Scientist: The target is a LysR family transcriptional regulator from Pseudomonadota, possibly just one domain: MENDPRLSLRLHFDSLTFGRGKADLLQAIAEEGSISAAGRRLGMSYRRAWALVEEMNRHFRAPLVESARGGAGGGGAGLTDLGRAVLGEYRALESLVRGAPQLAALRDMLARK

The starting binder is an antibody Fv: VH: QVQLVQSGAEVKKPGSSVKVSCKASGGSISKHIISWVRQAPGQGLEWMGWIHPKEGEINYAQKFQGRVIITADESSNTAYMELNSLKSEDTAVYYCAKVDFRVKRRGGKLIFEEEVIWGQGTMVTVSS VL: DIVLTQTPLSLPVSLGDQASISCRSSQSLEDDDGYPDVHWYLQKPGQSPKLLIYKNSYRASGVPDRFSGSGSGTDFTLKISRVEAEDLGVYFCSQDAGGDSITFGAGTKLELK

This is the structural model for those sequences.
């Protein structure tokens, strides 16, 4: 955990790039219940958060994020079933890489101080 | 094609208010960010704030916090910007701009494009 | 607020010249997905601004391929490979990567010598 390298896993699906930024945004939306609150938590402007959601919703076969009425501030949002699945698969890929014995081997090859 | 048509030029006295309208045609404003930007004569662009009507999200530039009110009326497809306590330095052209996205399929690929559509501008002159 | 500094403020050219306009931000605009939210606009005399480049390097619809954007971190550049008469006007960079607000550079006037 504290000894794990910083992982930057980025997937390119034609014109869609899906990486930690989009995964973190999906997770923040699920946890915060709105795009604006998710953006604030991530240090991301609302416009950027909204644009990333639009990009994802238009690239997958169905939307990943849907509006939910009645949230604080007049709006709300949550993940669809597909959104939860996409997030889950990306996190599973991250976990698979973090569990790889090659990471321990690479760490053993680093210079020691 | 989406167009944004703004209300006409206005001449105002210091201390008064102005409300500029921005009506969309050929597309809805409800699911899009509408930004307001001004430009003093011979000067650069200055962002004032934006609204996302469907999400109910609004954000104001700190310089204008407390003086600007941005609203939208989905039934008339019109956004509004009201600037209060006008000063001579508020003399400017005021623009609305709509952020939009398009997705095209070309050879089995999805191509995601961003577009920003600007209104024609509204000159507001503040003079005694 | 993130300050954008454009240089030069005035760029005299002959038609057919290559032109290069710099935009430097007061803070890094890097993100994990590699698409800085830096945008370029052209404003011709008496007209509204028009989007040329979005997310640093993507040309807006209908923008000729003689326009290109590049850069990372704090340094961004708009290039015009062969200036045409219709390219004359004022160029603005903008950013919306920060969590607070949208900002613009002061502008660069592209004009004939």
């Amino acid at each position: 955990m504290e000894n794990d390298p910083r992982l930057s896993l980025r997937l390119h699906f034609d014109s869609l790039t899906f990486g930690r930024g989009k995964a973190d945004l999906l997770q923040a939306i699920a946890e915060e219940g709105s795009i604006s609150a998710a953006g604030r938590r991530l240090g991301m402007s609302y416009r950027r958060a909204w644009a990333l959601v639009e990009e994802m919703n238009r690239h997958f076969r169905a939307p990943l994020v849907e509006s939910a009425r009645g949230g604080a501030g007049g709006g709300g949002a949550g993940l669809t079933d597909l959104g939860r699945a996409v997030l889950g698969e990306y996190r599973a890929l991250e976990s698979l890489v973090r569990g790889a014995p090659q990471l321990a081997a690479l760490r053993d090859m680093l210079a020691r101080k | 094609q989406v167009q944004l048509v703004q209300s006409g030029a206005e001449v105002k006295k210091p201390g008064s208010s102005v409300k500029v309208s921005c009506k969309a045609s050929g597309g809805s404003i409800s699911k899009h960010i509408i930004s307001w930007v001004r430009q003093a004569p011979g000067q650069g662009l200055e962002w004032m704030g934006w609204i996302h009507p469907k999400e109910g999200e609004i954000n104001y530039a700190q310089k204008f916090q407390g003086r600007v009110i941005i609203t939208a009326d989905e039934s008339s497809n019109t956004a509004y910007m009201e600037l209060n306590s006008l000063k001579s330095e508020d003399t400017a052209v005021y623009y609305c701009a709509k952020v939009d996205f398009r997705v095209k399929r070309r050879g089995g690929k999805l191509i995601f494009e961003e577009e920003v559509i600007w209104g024609q501008g509204t000159m507001v002159t503040v003079s005694s | 607020d993130i300050v954008l500094t454009q240089t030069p403020l005035s760029l005299p050219v002959s038609l057919g010249d290559q032109a290069s306009i710099s935009c430097r931000s007061s803070q890094s605009l890097e993100d994990d997905d590699g698409y800085p939210d830096v945008h370029w606009y052209l404003q011709k005399p008496g007209q509204s601004p028009k989007l040329l480049i979005y997310k640093n390097s993507y040309r807006a619809s209908g923008v000729p391929d003689r326009f290109s954007g590049s850069g990372s971190g704090t340094d961004f550049t708009l290039k015009i490979s062969r200036v045409e008469a219709e390219d004359l006007g004022v160029y603005f960079c903008s950013q919306d990567a920060g969590g607070d607000s949208i900002t613009f550079g002061a502008g660069t006037k592209l004009e004939l010598k």

How does it sit?

Colleague: The structures are computed, and every verdict on binding is a prediction from the modeled interface, not a measurement. Numbering runs sequentially along each chain, and residues not marked heavy or light are the target's.

The Fv covers a helical face. Heavy I33, W50, H52, V99 and F101 gather around target Y46, R47 and W50, while heavy F112 lies against E54, E55, R58 and H59. Heavy E114 and light D96 form salt bridges with R47, as light D31 and D37 do with R48.

Scientist: Is light G98→H likely to harm binding?

Colleague: No, it is likely neutral. In CDR-L3, glycine grazes target S45 and histidine only grazes G43, so the ring finds little to hold. The starting design remains the parent.

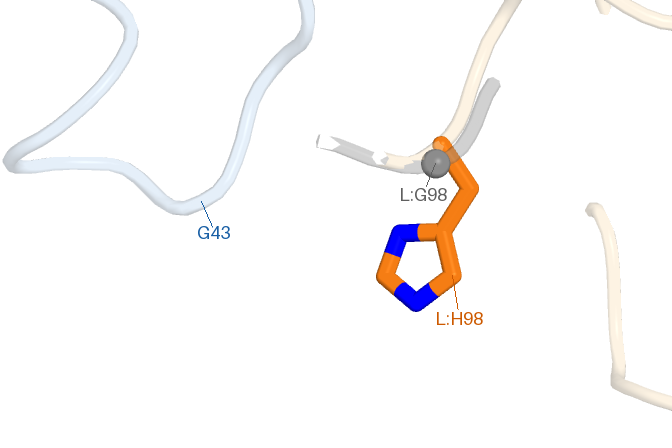
Light G98→H near target G43, with the old side chain gray, the new one orange and target residues blue. Each close-up shows one of several predicted models, with close polar atoms joined by dashes; only those that persist from model to model count as bonds in the text.

Scientist: Is heavy E55→Y deleterious?

Colleague: No, it is predicted to be advantageous, and this design becomes the parent. The CDR-H2 glutamate packs on target Y46 and hydrogen-bonds to S67. Tyrosine rests against I35, E66 and S67, with a backbone hydrogen bond to G76. The pose shifts, and heavy E57 gains bonds to the backbone of target I35 and S36. A broad ring probably suits this partly nonpolar surface better than a charge.

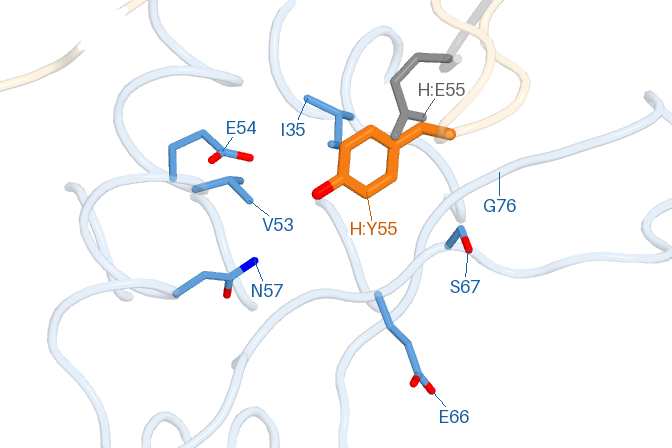
Heavy E55→Y with target I35, V53, E54, N57, E66, S67 and G76.

Scientist: Is heavy K31→Q likely to make the binder stickier?

Colleague: No, binding is likely unchanged, so the parent stays. Either side chain at this CDR-H1 position only brushes target W50, suggesting the charge matters little.

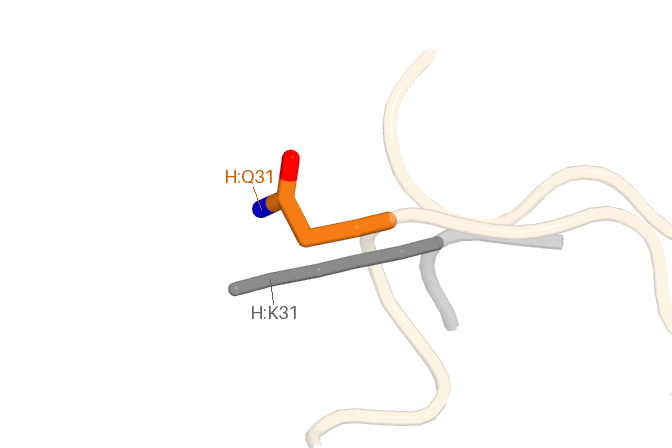
Heavy K31→Q, with no target residue close enough to draw.

Scientist: Does light D31→E enhance binding?

Colleague: Yes, it is predicted to, and it is carried forward. In the parent, this CDR-L1 aspartate now hardly reaches target R48. Glutamate packs against it and forms a salt bridge, plausibly thanks to its extra methylene. Light Y35 and D37 also gain bonds to R48.

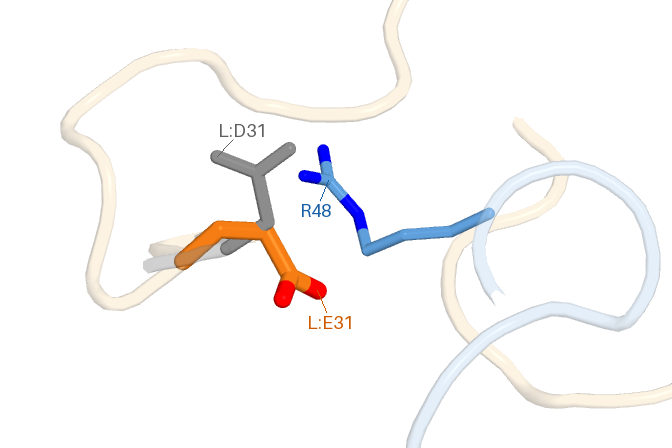
Light D31→E with target R48.

Scientist: Are heavy H32→I, light K55→W and light D100→G together likely to be harmful?

Colleague: No, likely neutral, and we keep the parent. Heavy position 32 skims target W50 either way. Tryptophan in CDR-L2 removes a positive charge near R48, but glycine in CDR-L3 gives up a salt bridge to R40, and light E31 loses its bridge to R48. Gains and losses may cancel.

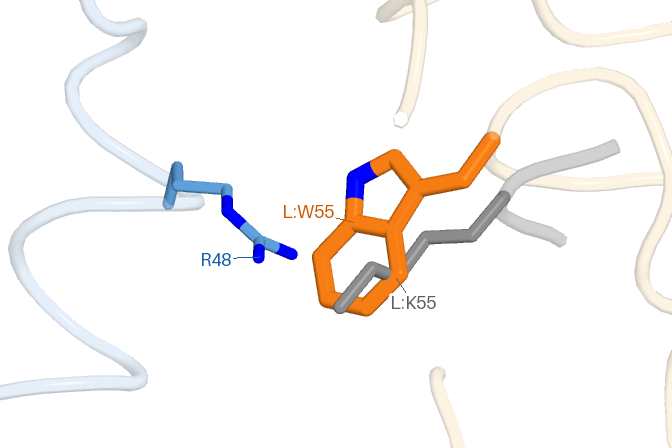
Light K55→W with target R48.

Scientist: Is heavy K109→S deleterious?

Colleague: No, it is predicted to be neutral. In CDR-H3, serine settles against target S15, which lysine only grazes, and heavy L110 gains a backbone hydrogen bond there. That apparently adds little, and the parent stands.

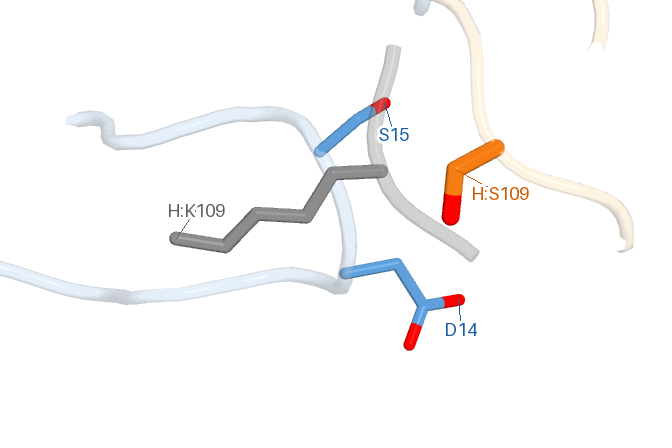
Heavy K109→S with target D14 and S15, the old binder laid onto the new pose.

Scientist: Are heavy N59→D, F101→L and F112→H likely to make it stickier?

Colleague: No, binding is likely unchanged, and none is kept. Position 59 in CDR-H2 stays marginal, near target R40. In CDR-H3, leucine preserves the packing on target W50 and A51. Histidine trades phenylalanine's contacts with target E54 and R58 for one with A51 and a hydrogen bond to E55, perhaps an even exchange.

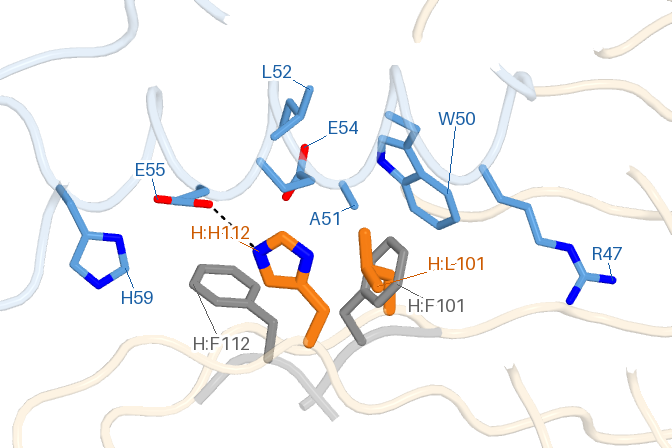
Heavy F112→H and F101→L with target R47, W50, A51, L52, E54, E55 and H59.

Scientist: Does combining heavy W50→N, heavy G56→R and light Y35→R enhance binding?

Colleague: No, it reduces predicted binding, so the parent stays. Asparagine loses most of tryptophan's contact with target Y46. Arginine at heavy 56 brings a positive charge close to target R69, where glycine merely grazes G75. Arginine at light 35 lacks the backbone hydrogen bond to R48. Any of these could contribute, and this design cannot separate them.

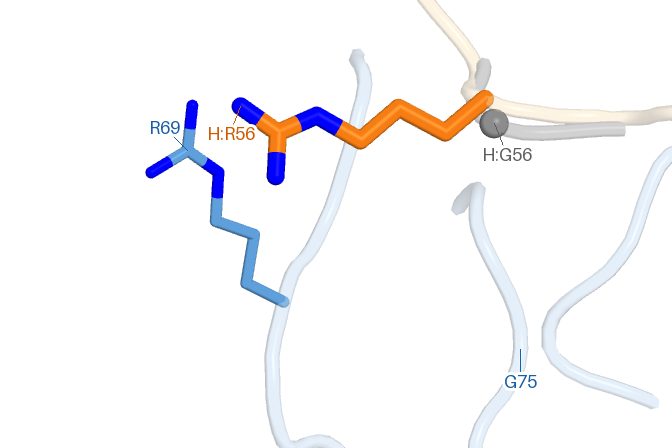
Heavy G56→R with target R69 and G75.

Scientist: Is heavy K31→Y likely to be harmful?

Colleague: Yes, likely very harmful, and it is dropped. Tyrosine, like lysine and glutamine, scarcely meets target W50. Elsewhere, heavy H52 switches its hydrogen bond from target Y46 to W50, and light H39 leaves R47. These contacts don't explain so large a loss.

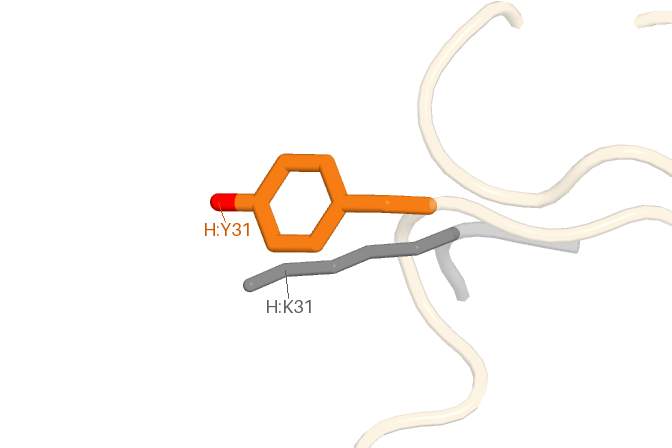
Heavy K31→Y, with no target residue near enough to show.

Scientist: Is heavy Y55→L deleterious?

Colleague: Yes, it is predicted to be strongly deleterious, so tyrosine stays. Leucine keeps the backbone bond to target G76 and the contact with S67, but loses I35, E66 and A77. Since glutamate also does worse than tyrosine, this spot seems to need the ring's breadth, beyond simple hydrophobicity.

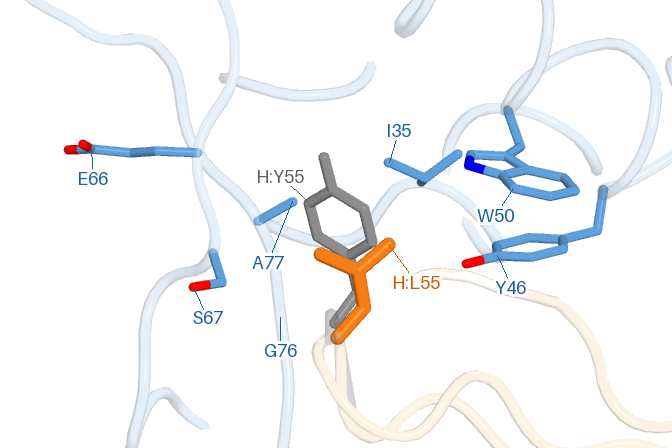
Heavy Y55→L with target I35, Y46, W50, E66, S67, G76 and A77.

Scientist: Is heavy K54→Y likely to make the binder stickier?

Colleague: Yes, likely stickier, giving a new parent. The CDR-H2 lysine only skims target E54 and S67. Tyrosine lies against S67 and forms hydrogen bonds with it, including one to its backbone, while heavy Y55 extends its packing to V65. The adjacent rings probably seat the loop more firmly along this target strand.

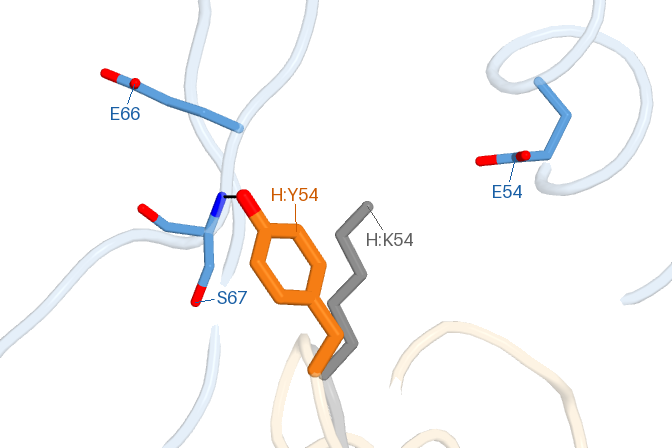
Heavy K54→Y with target E54, E66 and S67.

Scientist: Do heavy H32→N, heavy V99→L and light D96→E enhance binding?

Colleague: Yes, together they are predicted to, and all three pass into the parent. Asparagine, like histidine, stays at the fringe of target W50. Leucine in CDR-H3 packs on target R47 and W50, as valine does. In CDR-L3, aspartate rests on S45, whereas glutamate also reaches R47 and forms a salt bridge. That extra reach is a plausible contributor, but no substitution is tested alone.

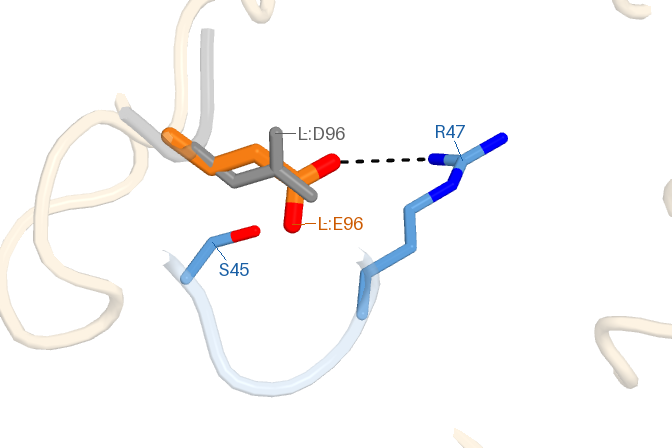
Light D96→E with target S45 and R47.

Scientist: Is light D32→S likely to be harmful?

Colleague: No, likely neutral, and the parent is retained. This CDR-L1 aspartate bridges to target R20 in the starting design but has no lasting contact in the parent, and neither does serine.

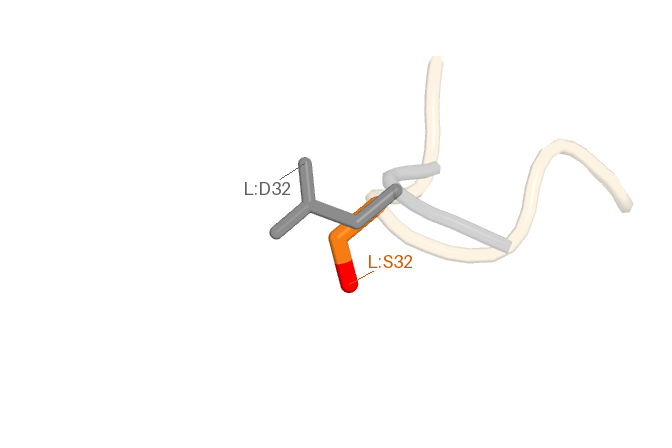
Light D32→S, with no target residue close enough to draw.

Scientist: Is heavy E57→K deleterious?

Colleague: Yes, it is predicted to be severely deleterious, and glutamate stays. That CDR-H2 residue nestles against target I35, S36 and Y46, hydrogen-bonding to S34, Y46 and the backbone of I35 and S36. Exposed backbone amides at the start of a helix favor a carboxylate, and lysine cannot accept their hydrogen bonds. This is inference, since the lysine design has no reliably modeled pose.

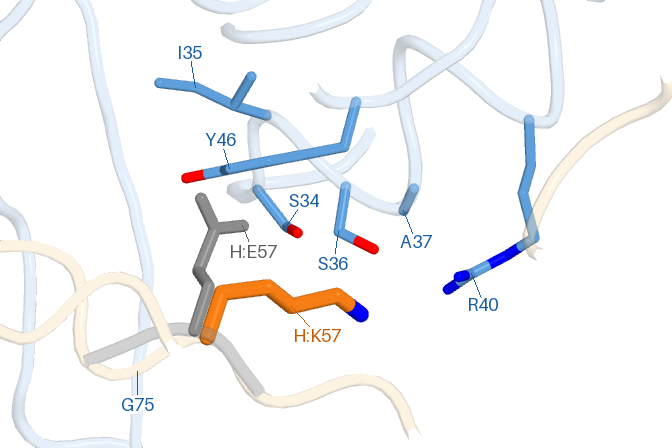
Heavy E57→K laid onto the parent's pose, with target S34, I35, S36, A37, R40, Y46 and G75.

Scientist: Is light E30→V likely to make the binder stickier?

Colleague: No, binding is likely unchanged, and the parent stays. Neither residue at this CDR-L1 position keeps hold of the target, so charge there seems dispensable.

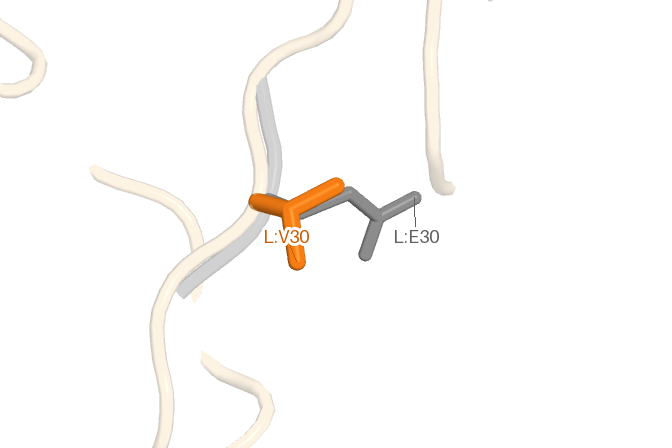
Light E30→V, with no target residue near enough to show.

Scientist: Which design is best overall?

Colleague: The one carrying heavy H32→N, K54→Y, E55→Y and V99→L with light D31→E and D96→E. Its interface is confidently modeled, and its predicted binding is far better than the starting design's: VH: QVQLVQSGAEVKKPGSSVKVSCKASGGSISKNIISWVRQAPGQGLEWMGWIHPYYGEINYAQKFQGRVIITADESSNTAYMELNSLKSEDTAVYYCAKLDFRVKRRGGKLIFEEEVIWGQGTMVTVSS VL: DIVLTQTPLSLPVSLGDQASISCRSSQSLEEDDGYPDVHWYLQKPGQSPKLLIYKNSYRASGVPDRFSGSGSGTDFTLKISRVEAEDLGVYFCSQEAGGDSITFGAGTKLELK

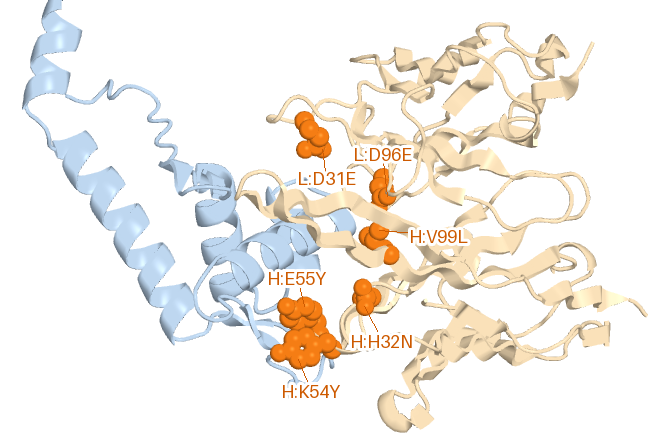
The whole final complex, with the target pale blue, the binder pale orange and side chains that differ from the start as orange spheres.

Scientist: What does this target want from a binder?

Colleague: The predictions favor tyrosines at heavy 54 and 55 along the target's V65 to S67 strand, and glutamate at heavy 57 against S34 to S36. Hydrophobic and aromatic side chains at heavy 33, 50, 52, 99 and 101 cover target Y46, R47 and W50. Acids long enough to reach their partners suit the arginines: light E31 for R48, and probably light E96 alongside heavy E114 for R47.

They disfavor leucine at heavy 55, lysine at heavy 57, tyrosine at heavy 31, and the combination of losing heavy W50 while adding arginines near target R48 and R69. The substitutions at light 30, 32 and 98 and heavy 109 are predicted to offer little.